Our target was a DUF2283 domain-containing protein.

Target sequence: MEISYDKDADALYIEFRKGTFARNKKLDDHTIFDLDSDGNLLGIELLNVSRRIPRDSISKVSVRNISLVTEN

Starting antibody Fv, heavy then light, each numbered sequentially: VH: QVQLQESGPGLVAPSQSLSITCTVSGFSLTYYDVNWVRQPPGKGLEWLGMITDNGNAHYNSALKSRLSISKDNSKSQVFLKMNSLHTDDTARYYCARGRFMVRAYWGQGTTLTVSS VL: DIVLTQSPASLSASVGETVTITCRASGNIDDFLAWYQQKQGKSPQLLVYYGSNLADGVPSRFSGSGSGTQYSLKINSLQPDDFGSYYCQHNYEVPFTFGGGTKLEIK

Modelled complex:
């Protein structure tokens, strides 16, 4: 899983998996899902991030219950 | 300083193949999509295809049998190839950066003329 | 493929007027629509993305609106610099098709 921030777009992307993009799905005006042709979630685009998410939270990530995320 | 610059042969005979290179700077091809768009003289814009950050290519449905888009991330280059050229393929060819639907940086375009 | 029908194909207007250009999609595009301005001999320039968001540096007299299959670009108080061609494009799903364009001539 990769998280990236584009300062020029004020957008944050959370990539869950590599895949072949097929379409976007709007959740709301600032939240967009990237889907493949089967409807599987590839990633989430968050817009207008600096006005909605604290700056400290953008630079910090915490993962809990990681046994569900990693194999072996 | 985000930049894209197209380079191509300028003049090509019918039935030959086209190869145009988009050279980018100021960003990584591993994080952004690159789109190809053409514009015949006096006509509108036509989306040709794109190559995603992951290297997956998508094509205009009417042209996909003749199109190929590839890239070399280490050289910051994206390649457009079109086979079996017709005079109708005469156009200015652009590459443009895409991501987040927010900002499209465009090259200045390169003109292809298909003529005997 | 989603087809965008743009209208009018051309229009003339005077400086100071307000004009509206429309873009109709053959299927729901869920606000995934952009507007571009292209001046003669230049590359397209992004005006509006995601239906209604202005790109950086675009004057506030430009505005995008609409939803579903019906979208509009409105230009208030036309300036001499606004003449040129305007295109809509969707990016809801591949392929990302363009509308046919609108040529705006200012008298």
């Amino acid at each position: 899983m990769e998280i990236s921030y584009d300062k020029d777009a004020d957008a944050l992307y959370i990539e869950f998996r590599k895949g072949t993009f097929a379409r976007n799905k709007k959740l709301d005006d600032h939240t967009i899902f990237d889907l493949d042709s089967d409807g599987n979630l590839l990633g989430i685009e968050l817009l207008n991030v600096s006005r909605r998410i604290p700056r400290d939270s953008i630079s910090k990530v915490s993962v809990r219950n990681i046994s569900l995320v990693t194999e072996n | 300083q985000v930049q894209l610059q197209e380079s191509g042969p300028g003049l090509v005979a019918p039935s030959q193949s086209l190869s145009i290179t988009c050279t980018v700077s100021g960003f990584s091809l591993t994080y952004y999509d690159v789109n190809w768009v053409r514009q015949p003289p006096g006509k509108g814009l036509e989306w040709l295809g794109m190559i995603t950050d992951n290297g997956n290519a998508h094509y205009n449905s009417a042209l996909k049998s003749r199109l190929s888009i590839s890239k070399d991330n280490s050289k910051s280059q994206v390649f457009l190839k079109m086979n079996s050229l017709h005079t109708d393929d005469t156009a200015r060819y652009y590459c443009a950066r895409g991501r987040f639907m927010v900002r499209a940086y465009w090259g200045q375009g390169t003109t292809l003329t298909v003529s005997s | 493929d989603i087809v965008l029908t743009q209208s009018p194909a051309s229009l003339s207007a005077s400086v100071g007027e307000t004009v509206t250009i429309t873009c109709r999609a053959s299927g729901n595009i869920d606000d995934f629509l952009a507007w571009y301005q292209q001046k003669q001999g230049k590359s397209p320039q992004l005006l509006v993305y995601y239906g209604s968001n202005l790109a950086d540096g675009v004057p506030s007299r430009f505005s995008g609106s609409g939803s579903g299959t019906q979208y509009s670009l409105k230009i208030n108080s036309l300036q001499p610099d606004d003449f040129g061609s305007y295109y809509c494009q969707h990016n809801y799903e591949v392929p990302f098709t363009f509308g046919g364009g609108t040529k705006l001539e200012i008298k």

Every structure and outcome here was computed rather than measured, with each mutation's effect inferred from the modelled interface.

The first variant combined heavy Y32→H and heavy R99→G. Y32 had hydrogen-bonded to target D6, and R99 to target S4. Carrying both, the modelled complex appeared less stable than the starting design, our current lead. No reliable pose emerged, so disturbing those bonds was only a possible explanation.

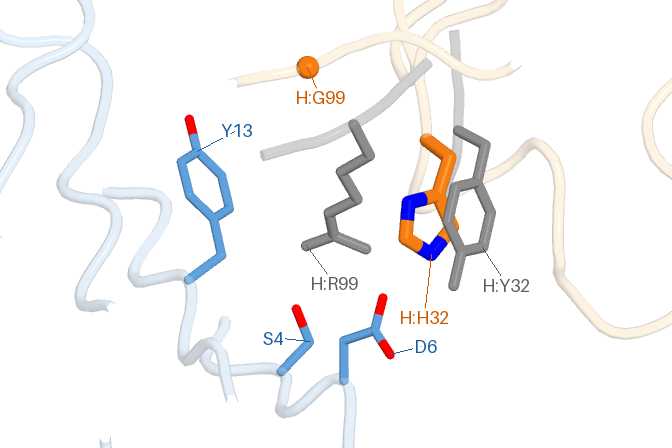
Heavy Y32→H and R99→G near target S4, D6 and Y13, with old side chains gray, new ones orange and target residues blue. In every panel, a dashed line is a polar contact in that particular model; only those that persist from model to model count as bonds in the text.

Next came heavy Y32→K, again at the contact with target D6, and light F32→Q, whose ring had rested against target N24, K25, K26 and I32. With the current lead as the baseline, predicted affinity fell sharply. The pose was uncertain, but glutamine may have been a poor cover for the isoleucine and the greasy lysine stems.

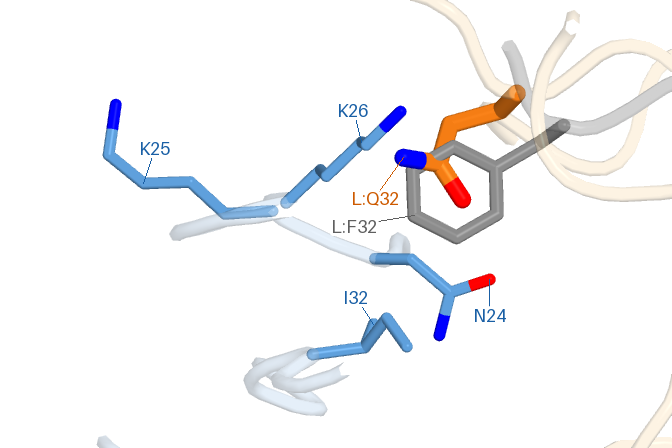
Light F32→Q with target N24, K25, K26 and I32.

Heavy N54→Y changed a CDR-H2 residue that only grazed target E15, K18 and G19. Taken on its own, it was predicted to disfavor binding. A large ring may have crowded this edge, though the model offered no trustworthy pose to check.

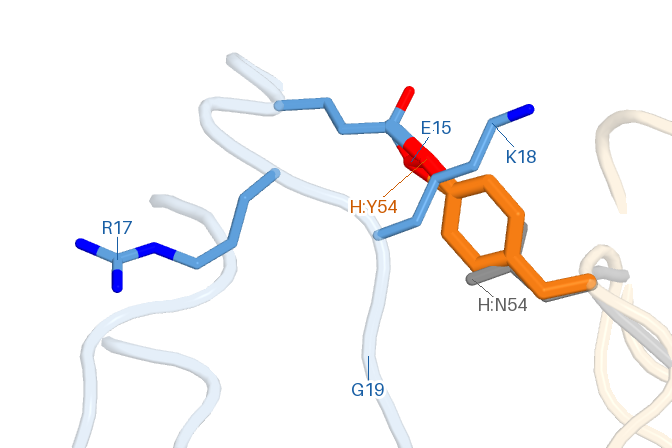
Heavy N54→Y beside target E15, R17, K18 and G19.

Heavy Y31→R, at a position just brushing target E2, came with light F32→K, over the target's N24–K26 stretch. For binding, the pair was predicted to be strongly detrimental. The pose was again unresolved, but a positive charge beside target K25 and K26 could have been repelled.

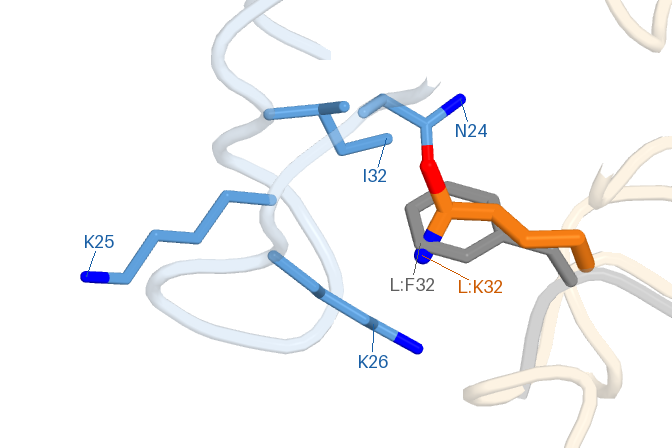
Light F32→K with target N24, K25, K26 and I32.

Light D31→I and light F32→T changed neighbors in CDR-L1. D31 had formed a salt bridge with target K26 while sitting near the like-charged target D29, and F32 had lain against the same lysine. The modelled complex appeared far less stable than the current lead. With no dependable pose, we could only suspect that K26 had lost both its charge partner and its cover.

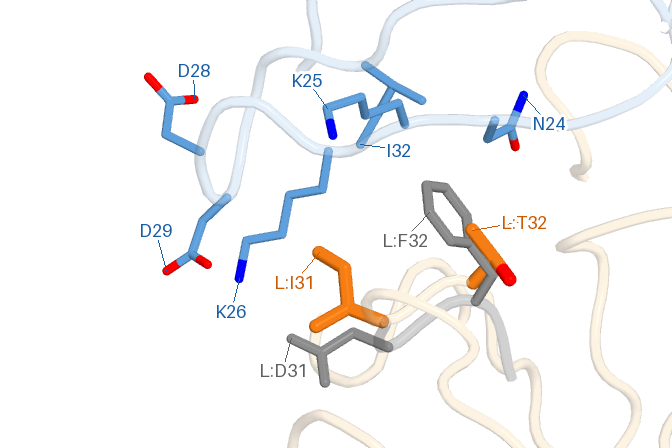
Light D31→I and F32→T near target N24 to K26, D28, D29 and I32.

Light D30→Y and light F32→G replaced two residues that both leaned on target K26. Relative to the current lead, they lowered predicted affinity. The model could not place this variant with confidence, though glycine presumably left a gap where the ring had been.

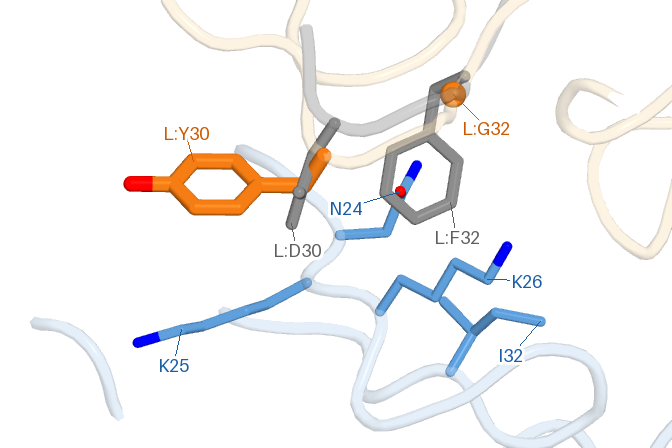
Light D30→Y and F32→G with target N24, K25, K26 and I32.

Then came heavy Y31→F, at the faint contact with target E2, and light F32→L, facing target N24–K26 and I32. Together they were predicted to favor binding, and this variant became the current lead. Heavy F31 now packed on target S4, while light L32 kept N24 and K26. Heavy R97 gained a salt bridge to target D6, and light D30 a hydrogen bond to the K26 backbone, although heavy R99 lost its bond to S4. Dropping the hydroxyl may have let the ring settle on the target's strand, and leucine preserved a nonpolar cover, but neither mutation could be credited alone.

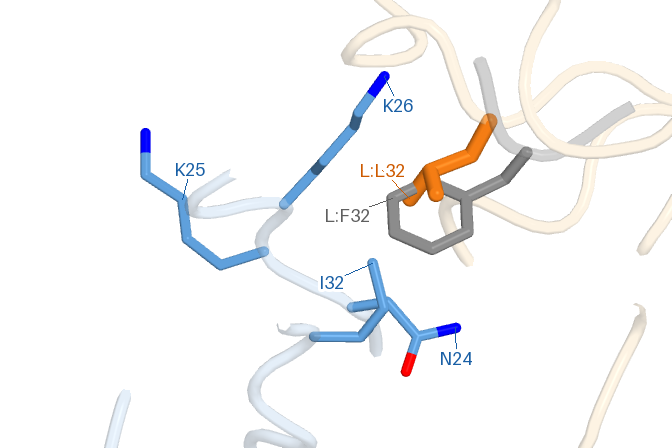
Light F32→L with target N24, K25, K26 and I32.

From there, heavy F31→R and heavy R99→Y replaced residues packing on target S4 and Y13, respectively. For binding, the combination was predicted to be detrimental. R31 found a salt bridge with target E2, but Y99 made no lasting contact, and heavy F100 left target D6, A9 and A11. The new charge pair apparently could not pay for the lost packing.

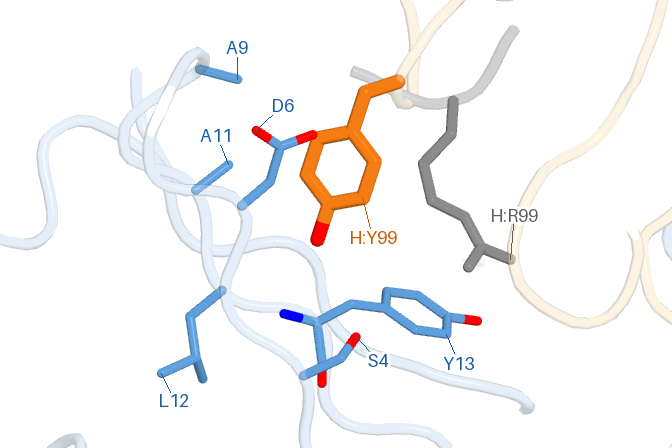
Heavy R99→Y near target S4, D6, A9, A11, L12 and Y13.

Heavy N56→R changed a contact with target T20, and light Y92→R a residue that lay against target R23 and paired its backbone with N24. Carrying these, the modelled complex appeared about as stable as the current lead, which we kept. R56 added a hydrogen bond to T20, and R92 retained the backbone pairing and added a bond to N24. However, heavy H58 and light V94 lost their bonds to the backbones of target F21 and A22, so gains and losses may have cancelled.

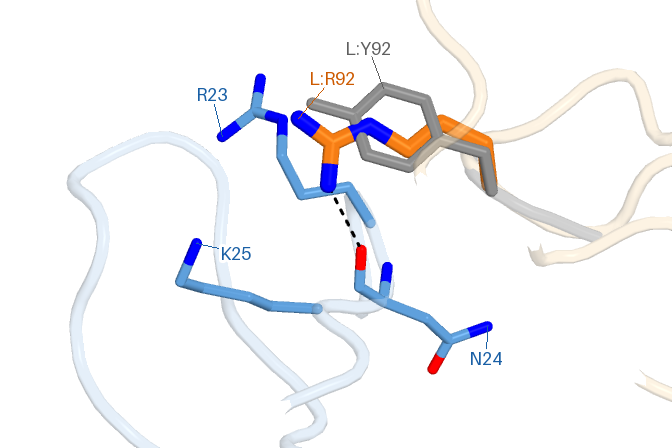
Light Y92→R with target R23, N24 and K25.

In CDR-H3, heavy R99→G was joined by heavy R103→K. R99 had packed on target Y13, while R103 lay along target D8 and A9 and hydrogen-bonded to the D8 backbone. Against the current lead, predicted affinity dropped steeply. G99 scarcely reached target E45, and K103 kept the packing without the bond. Arginine's reach and multiple hydrogen-bond donors probably mattered, and glycine may also have loosened the loop.

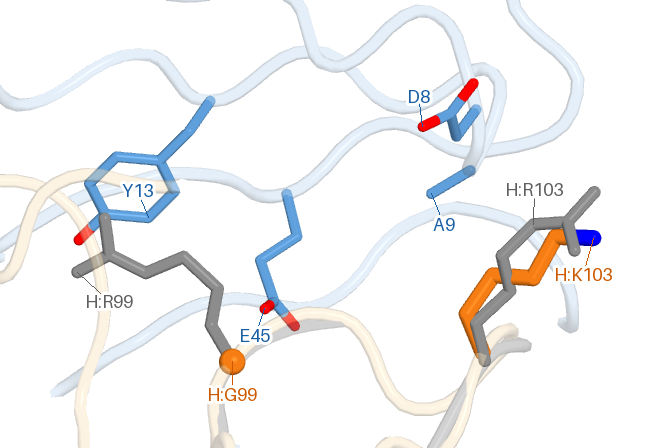
Heavy R99→G and R103→K with target D8, A9, Y13 and E45.

Heavy R97→K altered the salt bridge to target D6, and light E93→L a residue resting on target R23. As a pair, they were predicted to disfavor binding. Both contacts survived, though heavy F31 slipped off target S4 and light Y92 off R23. Losing a negative charge near R23 might have hurt, but the contacts did not clearly explain the result.

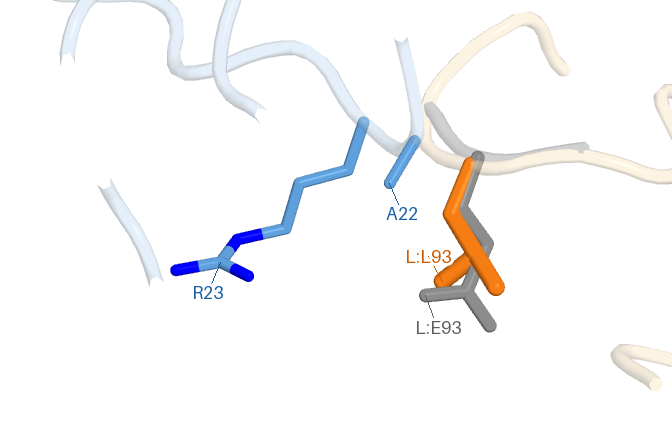
Light E93→L beside target A22 and R23.

Light D31→E lengthened an acid that both packed on target K26 and formed a salt bridge with it. For binding, it was predicted to be roughly neutral, and the current lead stayed. Glutamate kept the bridge but came near the like-charged target D29. Either acid seemed able to serve the lysine, with no benefit from extra reach.

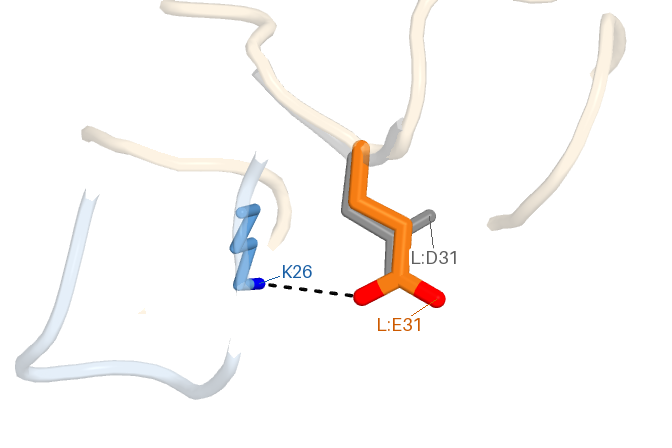
Light D31→E with target K26.

Heavy D33→F changed a CDR-H1 residue with no consistent target contact, while light F96→Y changed one packed on target F21. With both, the modelled complex appeared more stable, and this became the current lead. Heavy F33 and M50 now packed on F21, whereas light Y96 only skimmed F21 and N24. Trading an idle charge for a ring beside a target aromatic was a plausible gain, even as heavy F100 lost some packing, but the two mutations were never separated.

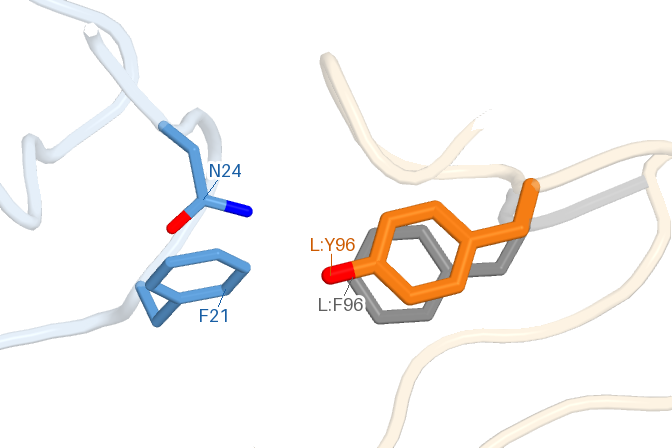
Light F96→Y with target F21 and N24.

On that background came light L32→W and light N91→S. L32 had packed on target N24 and K26, and N91 had hydrogen-bonded to N24 through its backbone. With the current lead as the baseline, predicted affinity declined. Tryptophan also reached target I32, but S91 hardly met N24, and light D30 lost a salt bridge to target K25. The larger ring may have displaced its neighbors, or serine may have let the N24 bond slip.

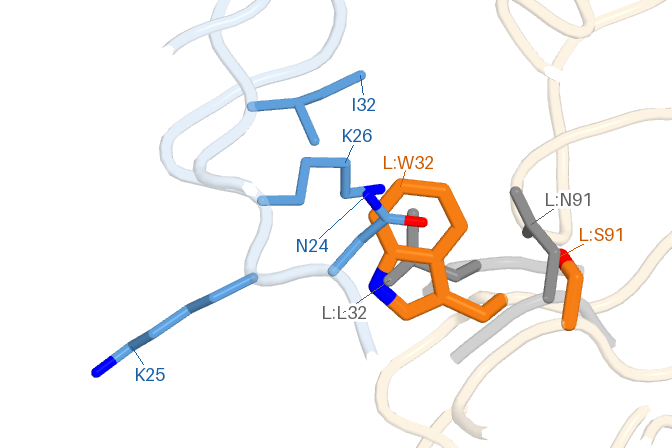
Light L32→W and N91→S with target N24, K25, K26 and I32.

Heavy Y32→Q replaced a residue that packed on and hydrogen-bonded to target D6. With it came light D30→L, replacing an acid that bridged to target K25 and bonded to the K26 backbone. Together they appeared about neutral for predicted binding, leaving the current lead in place. Q32 kept the D6 bond, suggesting that a ring was not essential there. L30 made only a glancing contact with K26, a loss perhaps offset by new packing of heavy V2 on target D8 and heavy F100 on D6.

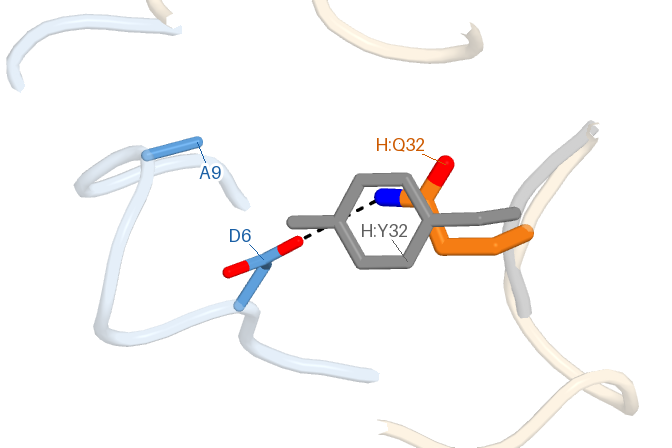
Heavy Y32→Q with target D6 and A9.

Heavy F31→Y restored the hydroxyl to a ring now packed on target S4 and Y13, and light N91→G changed the residue whose backbone bonded to target N24. For binding, the pair was predicted to be severely detrimental. Y31 retreated to a faint touch on target E2, as in the starting design, and G91 lost the N24 bond. Heavy Y32 also lost its bond to target D6, and heavy F100 shifted toward target F21, N24 and D34. Two anchors seemed to have loosened at once.

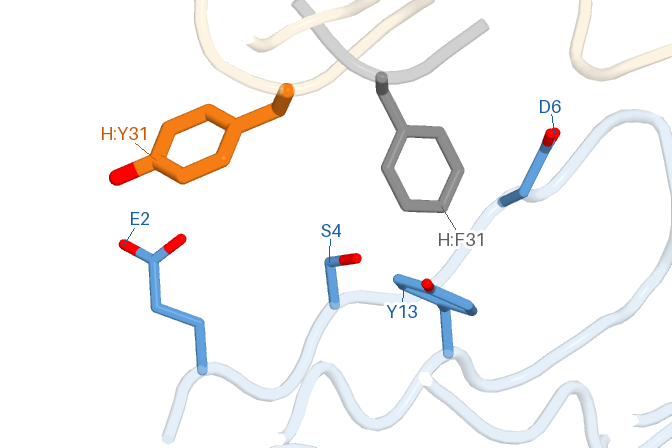
Heavy F31→Y with target E2, S4, D6 and Y13.

Heavy V102→P changed a CDR-H3 residue that rested on target A9. Carrying it, the modelled complex appeared more stable, and it became the current lead. Proline packed on target L47, and heavy F31 spread onto target D6, A11 and L12, although heavy R103 lost its bond to the target D8 backbone and light D31 its bridge to K26. Proline restricts the backbone, so it may have held the loop in a shape that seated both nonpolar side chains better.

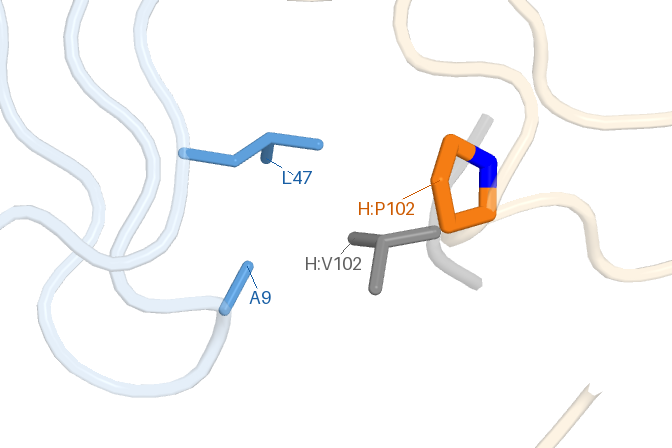
Heavy V102→P with target A9 and L47.

That variant was the best overall, carrying heavy Y31→F, D33→F and V102→P with light F32→L and F96→Y. It was predicted to bind far better than the starting design, with a confidently modelled interface.

Final sequence: VH: QVQLQESGPGLVAPSQSLSITCTVSGFSLTFYFVNWVRQPPGKGLEWLGMITDNGNAHYNSALKSRLSISKDNSKSQVFLKMNSLHTDDTARYYCARGRFMPRAYWGQGTTLTVSS VL: DIVLTQSPASLSASVGETVTITCRASGNIDDLLAWYQQKQGKSPQLLVYYGSNLADGVPSRFSGSGSGTQYSLKINSLQPDDFGSYYCQHNYEVPYTFGGGTKLEIK

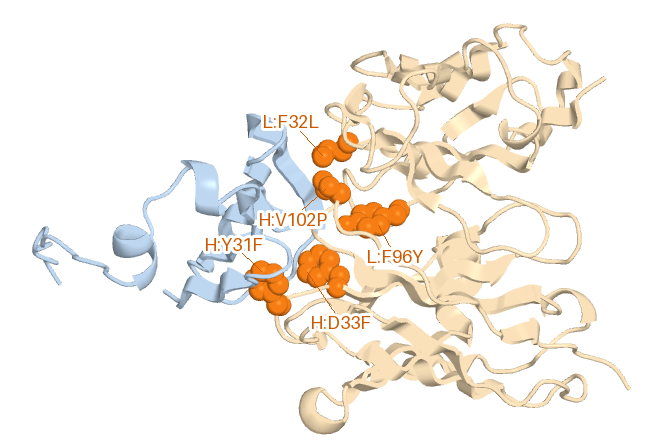
The whole final complex, with the target pale blue, the binder pale orange and side chains differing from the start as orange spheres.

So what did this target want? The predictions favored nonpolar packing on its strands, with heavy F31 over target S4, D6 and A11–Y13, and heavy F100 and P102 against L47. They also favored heavy F33 and M50 around target F21. Among the polar contacts, the best design kept a hydrogen-bond donor at heavy 32 for target D6, an arginine at heavy 99 reaching target Y13, D34 and E45, and another at heavy 103 along A9.

On the light chain, the predictions favored a medium-sized nonpolar residue at 32 over target N24 and K26, with Y50 against K26, D29 and I32. Backbone hydrogen bonds from light N91, Y92 and V94 held target N24 and A22. Light 31 accepted either acid, and light 30 appeared to tolerate losing its charge.

The predictions argued against polar, charged, tiny or very bulky residues at light 32, against shrinking light N91, against replacing heavy R99, and against arginine or tyrosine at heavy 31. Those warnings all came from paired mutations, so they remain tentative. Only tyrosine at heavy 54 was disfavored in isolation, and its pose was uncertain.